A phenylalanine on one of the target's helices is the most distinctive residue of this site, with nonpolar neighbors, a loop just before it and basic side chains farther along the helix. The target is DNA polymerase III subunit beta from Hyphomicrobiales, possibly a single domain of it, and the binder is a 75-residue minibinder. All structures and binding outcomes here are computed, not measured.

Target sequence: MTTTSASLKPRSRAEVLDRLRSEADAVKALGVTSLYLFGSALRDEIGPASDVDVFVDYDPQGPFNAFDLVAAKRHLEEQLGVRVDLTTRRGLHPLIRAEVEKTALRVF

Starting binder sequence: SKKEIKKIAKKIANELEDGYLTEKEFKKIKKLIKKLVKKGVSKKLVKILLKKIAKKAINGANAEELYDLYMEIIQ

Folding the sequences together gives this model.
Amino acid sequence: MTTTSASLKPRSRAEVLDRLRSEADAVKALGVTSLYLFGSALRDEIGPASDVDVFVDYDPQGPFNAFDLVAAKRHLEEQLGVRVDLTTRRGLHPLIRAEVEKTALRVF
Amino acid sequence: SKKEIKKIAKKIANELEDGYLTEKEFKKIKKLIKKLVKKGVSKKLVKILLKKIAKKAINGANAEELYDLYMEIIQ
């Protein structure tokens, strides 16, 4: 059937990374300059209800805006088959920002 | 008109200095957009206005709500 790809939830950090890397061109085309993985997927603690947590960089002088951010999030959700929590560095909660920035894995 | 849209966009951009879109600001923008649509302003021009707002609101909690309003307008 034509719509089964969304049911293939990634089961490991390596699988999440592979899928994120294969979407790099599409995400960069929206204006994302770098993408970082953090949270439970980074720690290889992926359960049935887990989100994939990422934050992105972009050129603040360029055309990237909130719509591009949401489009990137929804594109990744469609391609990965799981919920994606996509934010920016400033969008990270202040209490966790420094720790997340120190420990996140750069995908591209 | 283009002149009126530019004036409105400038006013809104000045109010969104920190890149956050508050619930109060979002409510104002929603009301304004509905008014422009009712006056017959083209969807293309309304989309341009919303994109200018989206540039200022990138780190705000209402980004998805703003996006959904945008998509509702363009269908």
């Amino acid at each position: 059937m034509t719509t089964t790809s969304a049911s293939l939830k990634p089961r490991s950090r390596a699988e999440v990374l592979d899928r994120l890397r294969s979407e790099a061109d599409a995400v960069k085309a929206l204006g994302v300059t770098s993408l970082y993985l953090f949270g439970s997927a980074l720690r290889d603690e992926i359960g049935p209800a887990s989100d994939v947590d990422v934050f992105v960089d972009y050129d603040p002088q360029g055309p990237f805006n909130a719509f591009d951010l949401v489009a990137a999030k929804r594109h990744l959700e469609e391609q990965l088959g799981v919920r994606v929590d996509l934010t920016t560095r400033r969008g990270l909660h202040p209490l966790i920002r420094a720790e997340v920035e120190k420990t996140a894995l750069r995908v591209f | 008109s283009k002149k009126e849209i530019k004036k409105i966009a400038k006013k809104i951009a000045n109010e969104l200095e920190d890149g956050y879109l508050t619930e109060k600001e979002f409510k104002k923008i929603k009301k304004l957009i509905k008014k422009l649509v009712k006056k017959g302003v083209s969807k293309k021009l309304v989309k341009i206005l919303l994109k200018k707002i989206a540039k200022k609101a990138i780190n705000g909690a209402n980004a998805e709500e703003l996006y959904d309003l945008y998509m509702e307008i363009i269908q």

In the starting model, the binder's L50, K51 and A54 in helix 3, and L66, Y67 and Y70 in helix 4, surround the target's F67. The loop between those helices reaches toward the target's Y58 and T88, while the binder's E64 and D68 pair with the target's R74. Every edit is to the binder, and each variant is compared with the template, the leading design at that point.

## Variant 1: positions 58 and 59

With I to K at position 58 and N to K at position 59, predicted binding is much weaker, and the variant cannot be reliably placed on the target. In the template, the loop residue I58 rests against the target's Y58, F64, N65 and A66, while N59 hydrogen-bonds to the target's T88 and touches R90. One lysine would bring charge into a largely nonpolar patch and the other would sit near an arginine, so either could be responsible. Neither is kept.

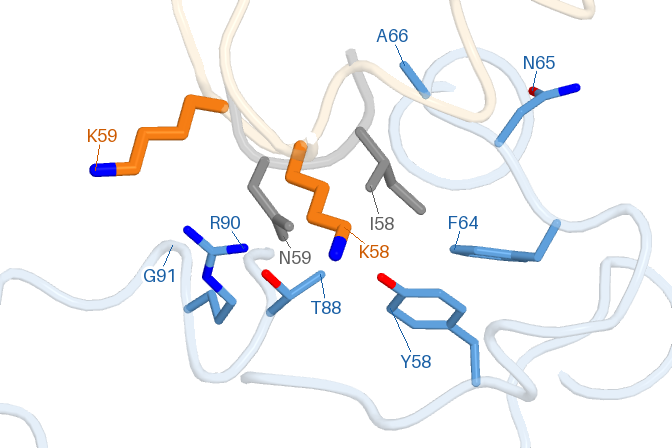
I to K at position 58 and N to K at position 59, overlaid on the template's pose near the target's Y58, F64, T88 and R90, with old side chains gray, new ones orange and target residues blue. In every panel, a dashed line is a polar contact in that particular model; a bond that most other predictions lack is treated as absent in the text.

## Variant 2: positions 59 and 63

Changing N to Q at position 59 and A to L at position 63 makes predicted binding stronger. Q59 keeps the hydrogen bond to the target's T88 and the contact with R90, and also reaches G91. In helix 4, L63 grazes the target's A66 and V70 as alanine did, and now L69 too. Both edits extend a side chain without changing its character, which may outweigh the contacts lost from binder K51 to target F67, K55 to N65 and I58 to A66. Their shares cannot be separated, and both enter the template.

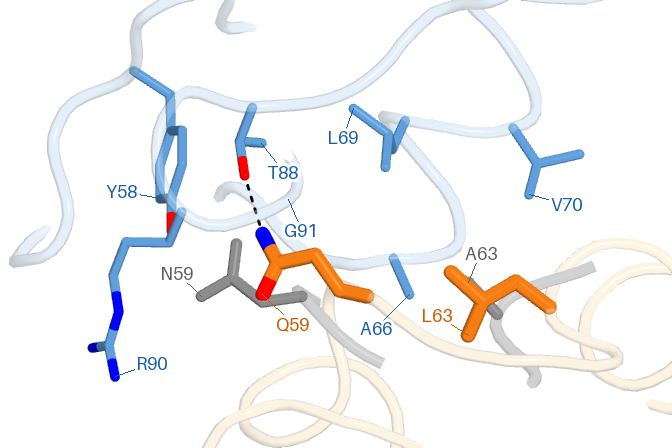
N to Q at position 59 and A to L at position 63, with the target's A66, L69, V70, T88, R90 and G91.

## Variant 3: positions 55, 58 and 70

This variant combines K to I at position 55, I to V at position 58 and Y to I at position 70. Predicted binding is far weaker, with no dependable model of the complex. The template's K55 hydrogen-bonds to the backbone of the target's P60, G62 and F64, which an isoleucine side chain cannot do. The other edits shorten the residue beside the target's Y58 and take an aromatic ring away from its F67. Any of these losses could matter, and the template stands.

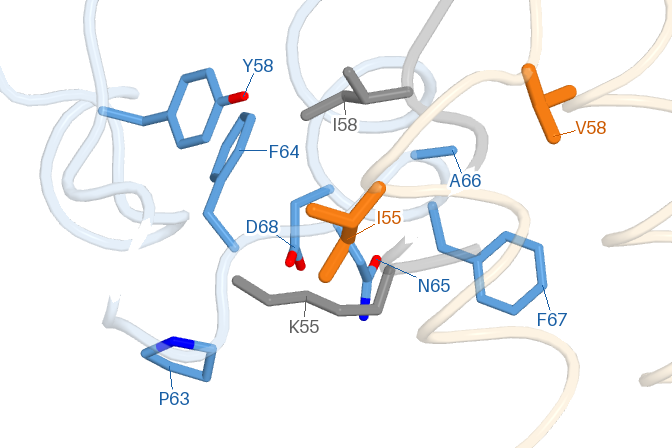
K to I at position 55 and I to V at position 58, superposed on the template's pose beside the target's Y58, P63, F64 and N65.

## Variant 4: positions 51 and 64

After K to F at position 51 and E to W at position 64, predicted binding is much weaker and the binder's placement is uncertain. The template's K51 only brushes the target's F67, but E64 lies against the target's V70 and K73 and forms a salt bridge with R74. Tryptophan removes that charge pairing and adds bulk, a plausible cause, though the new phenylalanine may contribute. Both edits are dropped.

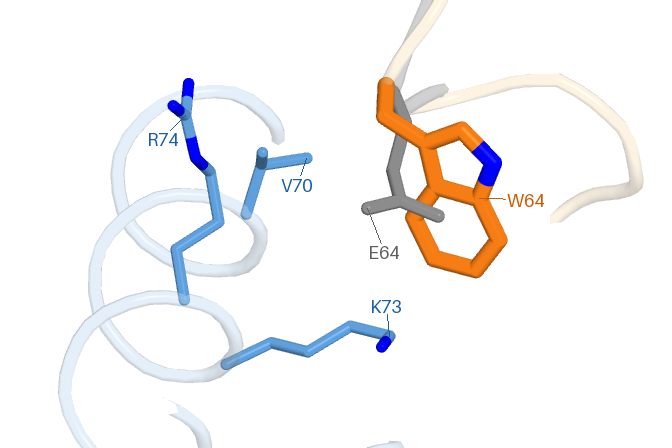
E to W at position 64, with the target's V70, K73 and R74.

## Variant 5: positions 50 and 64

The edits L to F at position 50 and E to R at position 64 give far weaker predicted binding and no trustworthy pose. Arginine would put a positive charge beside the target's K73 and R74, where glutamate offered a complementary one. The template's L50 touches the target's F67, and a larger ring might crowd that contact. The template is unchanged.

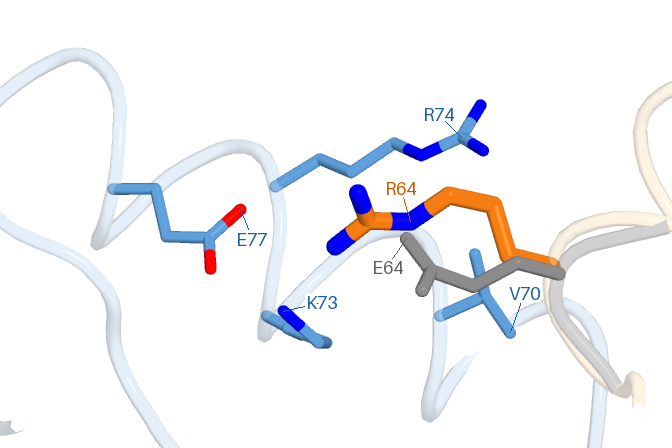
E to R at position 64, placed on the template's pose near the target's V70, K73, R74 and E77.

## Variant 6: positions 58 and 73

With I to L at position 58 and I to V at position 73, predicted binding is stronger. L58 holds the contacts with the target's Y58, F64 and N65 and regains A66, which the binder's A54 now also rests against. Leucine branches farther from the backbone than isoleucine and may settle into this patch more easily. Position 73 in helix 4 has no lasting contact with the target before or after, although an indirect effect is possible. Both edits carry forward.

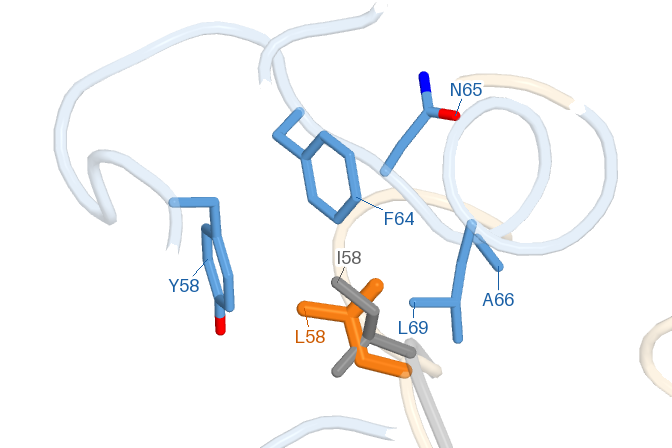
I to L at position 58, with the target's Y58, F64, N65, A66 and L69.

## Variant 7: positions 54 and 70

Changing A to G at position 54 and Y to R at position 70 leaves predicted binding weaker. G54 retains the backbone-to-backbone hydrogen bond with the target's A66 but loses alanine's packing against N65, A66 and F67. The binder's R70 still touches the target's F67, though without an aromatic ring, and its K55 loses the hydrogen bond to the target's F64. Alanine's methyl group may be filling useful space and steadying helix 3, but the effect of the arginine cannot be separated. Neither edit is adopted.

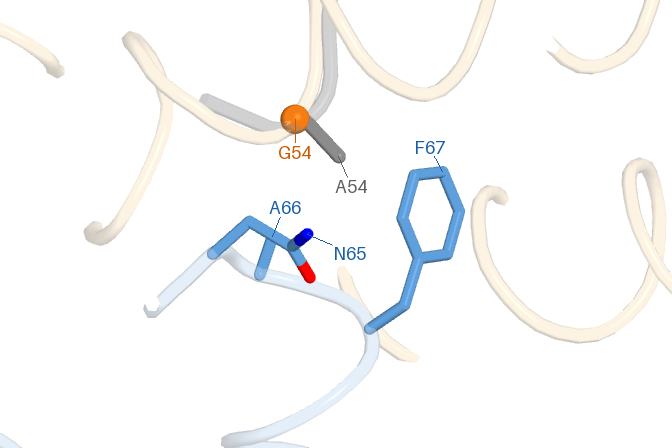
A to G at position 54, with the target's N65, A66 and F67.

## Variant 8: positions 58 and 63

Here the edits are L back to I at position 58 and L to V at position 63, and predicted binding is weaker. I58 touches the same target residues as leucine. V63 sits against the target's A66 but no longer skims L69 and V70. The binder's Q59 loses contact with the target's R90, while its E64 gains a salt bridge to K73, which is not enough to compensate. Branching next to the backbone may fit these positions less well, so far as paired edits can show. Both leucines stay.

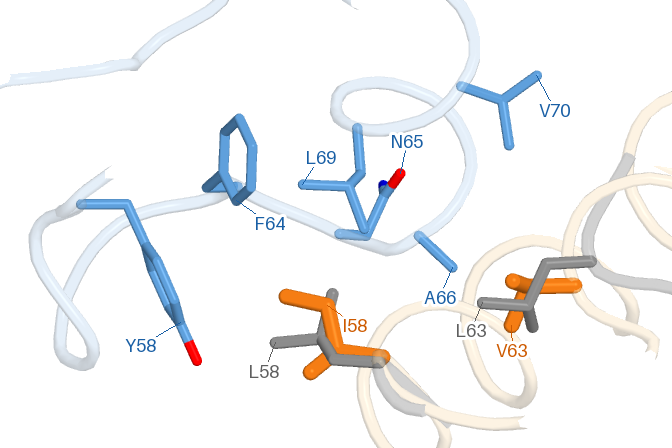
L to I at position 58 and L to V at position 63, with the target's Y58, F64, A66, L69 and V70.

## Variant 9: positions 51 and 63

With K to Y at position 51 and L to I at position 63, the result is weaker predicted binding. Y51 brushes the target's P63 and N65 as well as F67, and I63 makes the same light contacts as leucine. Elsewhere, the binder's A54 loses its packing against the target's A66, and its K55 loses the bond to F64. These small shifts do not clearly explain the outcome, though leucine's greater ease in a helix could play a part. The template is retained.

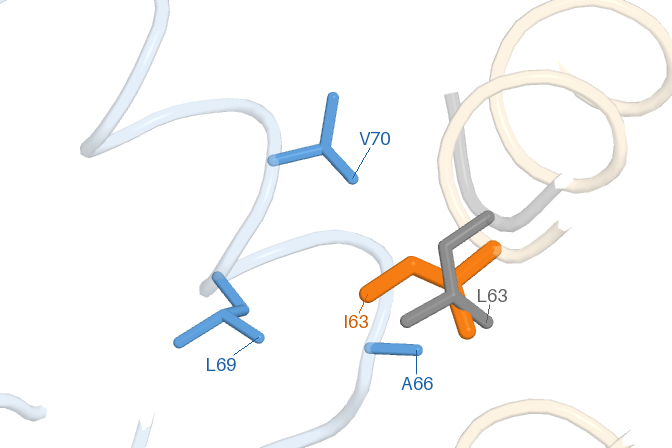
L to I at position 63, with the target's A66, L69 and V70.

## Variant 10: positions 54, 68 and 70

A to I at position 54, D to F at position 68 and Y to I at position 70 together make predicted binding much weaker, with no reliable placement. The template's A54 sits close enough to the target's A66 for their backbones to hydrogen-bond, probably leaving little room for isoleucine. Phenylalanine cannot replace the salt bridge from the binder's D68 to the target's R74, and the target's F67 loses a neighboring ring. All three edits are discarded.

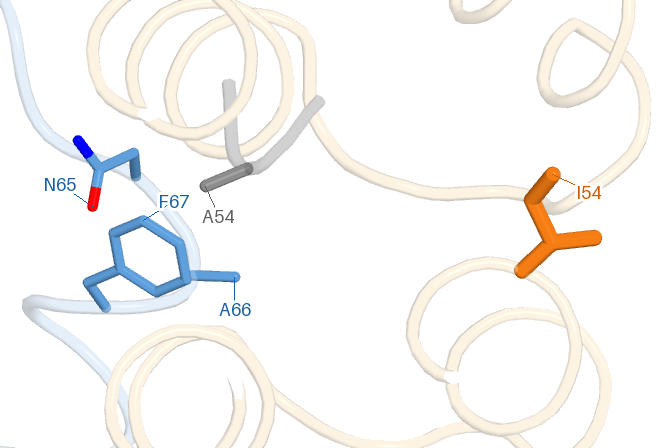
A to I at position 54, overlaid on the template's pose beside the target's N65, A66 and F67.

## Variant 11: positions 1, 52 and 66

This variant carries S to P at position 1, K to R at position 52 and L to F at position 66. Predicted binding is stronger. Only position 66, in helix 4, has a sustained contact with the target: phenylalanine meets the target's F67 as leucine did, and its broader aromatic face may pack better. The binder's E64 also gains a salt bridge with the target's K73, while its A54 loses packing against A66 and its K55 the bond to F64. Those shifts also occurred in variants with weaker predicted binding, so they are poor guides on their own. All three edits join the template, with none individually credited.

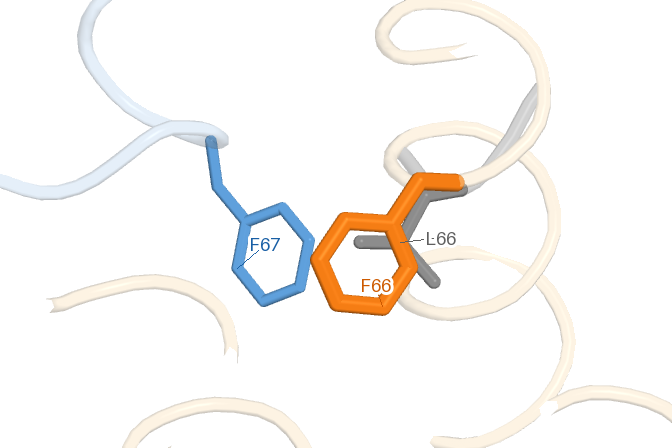
L to F at position 66, with the target's F67.

## Variant 12: positions 29, 54 and 70

With I to V at position 29, A to G at position 54 and Y to R at position 70, predicted binding is far weaker and no convincing complex emerges. The last two edits repeat variant 7, again removing the methyl group and the ring beside the target's F67. I29 in helix 2 lies outside the interface, so shortening it could affect the binder's own packing. The steeper drop might reflect that edit or the newer template. Nothing is carried forward.

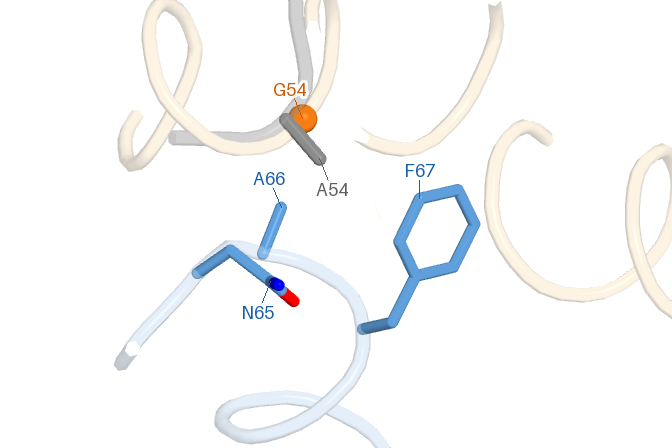
A to G at position 54, beside the target's N65, A66 and F67.

## Variant 13: positions 54 and 68

Changing A to Y at position 54 and D to W at position 68 yields much weaker predicted binding, and the pose is unresolved. Tyrosine would have to fit where alanine lies directly against the target's N65 and F67, and tryptophan gives up the salt bridge to the target's R74. Crowding and lost charge pairing are both plausible causes. The template keeps A54 and D68.

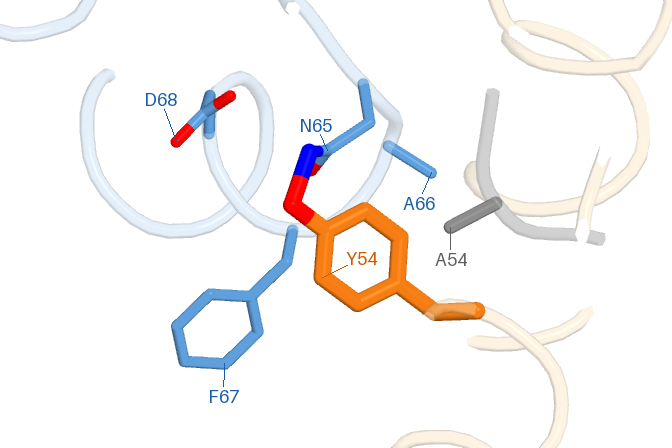
A to Y at position 54, with the target's N65, A66, F67 and D68.

## Variant 14: positions 54 and 66

The pair A to S at position 54 and F to R at position 66 leaves predicted binding far weaker, without a credible pose. Serine is nearly alanine's size, so bulk is an unlikely explanation here. Both edits put polar groups where the template presents nonpolar surface to the target's F67, and burying a hydroxyl or a charge without a partner is costly. Neither is retained.

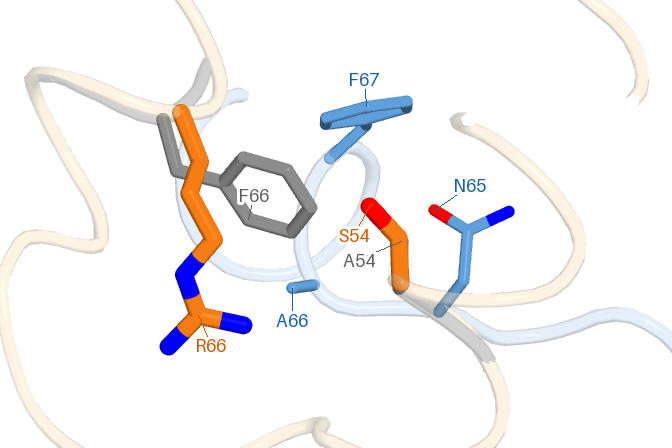
A to S at position 54 and F to R at position 66, with the target's N65, A66 and F67.

## Variant 15: positions 54 and 67

After A to R at position 54 and Y to S at position 67, predicted binding is much weaker and the binder has no well-defined placement. The template's Y67 spans the target's F67, V70 and R74, a surface that serine is too short to cover. Arginine meanwhile brings length and charge to the close approach at the target's N65 and F67. Either edit could disrupt the interface, and both are set aside.

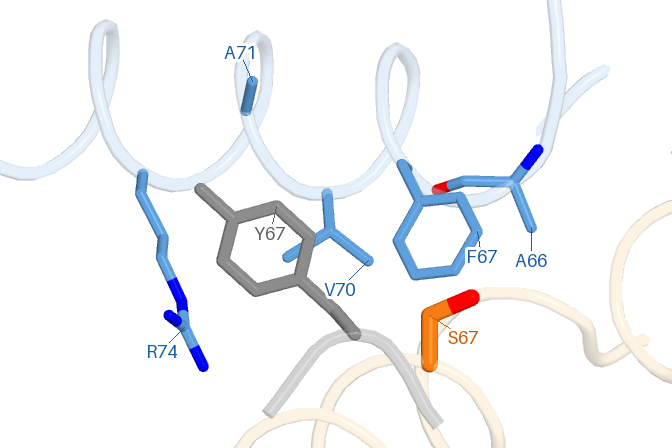
Y to S at position 67, with the target's F67, V70, A71 and R74.

## Variant 16: positions 55, 59 and 64

K to M at position 55, Q to L at position 59 and E to W at position 64 give far weaker predicted binding, with no dependable pose. In the template, K55 touches the target's P63 and hydrogen-bonds to the backbone of P60 and G62. The binder's Q59 bonds to the target's T88, and its E64 pairs with K73 and R74. The hydrophobic replacements cannot reproduce these polar links, which probably accounts for the drop. The template stays as it is.

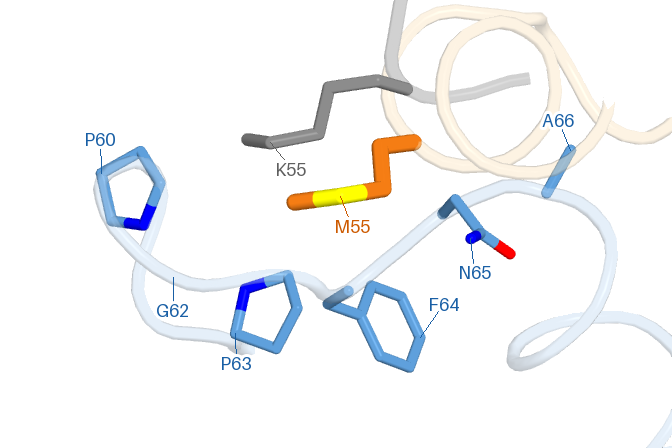
K to M at position 55, superposed on the template's pose near the target's P60, G62, P63 and F64.

## The final design

The best design overall is variant 11, with far stronger predicted binding than the start and a confidently modelled interface. It differs from the start by S to P at position 1, K to R at 52, I to L at 58, N to Q at 59, A to L at 63, L to F at 66 and I to V at 73.

Final binder sequence: PKKEIKKIAKKIANELEDGYLTEKEFKKIKKLIKKLVKKGVSKKLVKILLKRIAKKALQGANLEEFYDLYMEVIQ

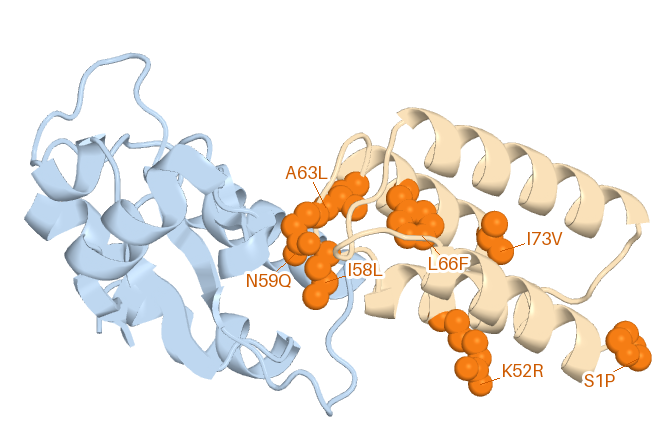
The whole final complex, with the target pale blue, the binder pale orange and side chains that differ from the start as orange spheres.

## What this target wants

The predictions favor a nonpolar enclosure for the target's F67, built from the binder's L50, A54, F66, Y67 and Y70. Position 54 appears to need a small nonpolar side chain that allows the backbone hydrogen bond to the target's A66. Leucine is favored at binder position 58, against the target's Y58 and F64, and at position 63, near its L69 and V70.

Around that center, the predictions favor specific polar partners from the binder: lysine at 55 for the backbone of the target's P60 and G62, glutamine at 59 for its T88, and acids at 64 and 68 for its basic K73 and R74 patch. They argue against replacing these with hydrophobic or mismatched charged residues, moving position 54 away from alanine, or removing the aromatic rings around the target's F67. Because every variant combines edits, these preferences are inferences from patterns, and no position has been tested alone.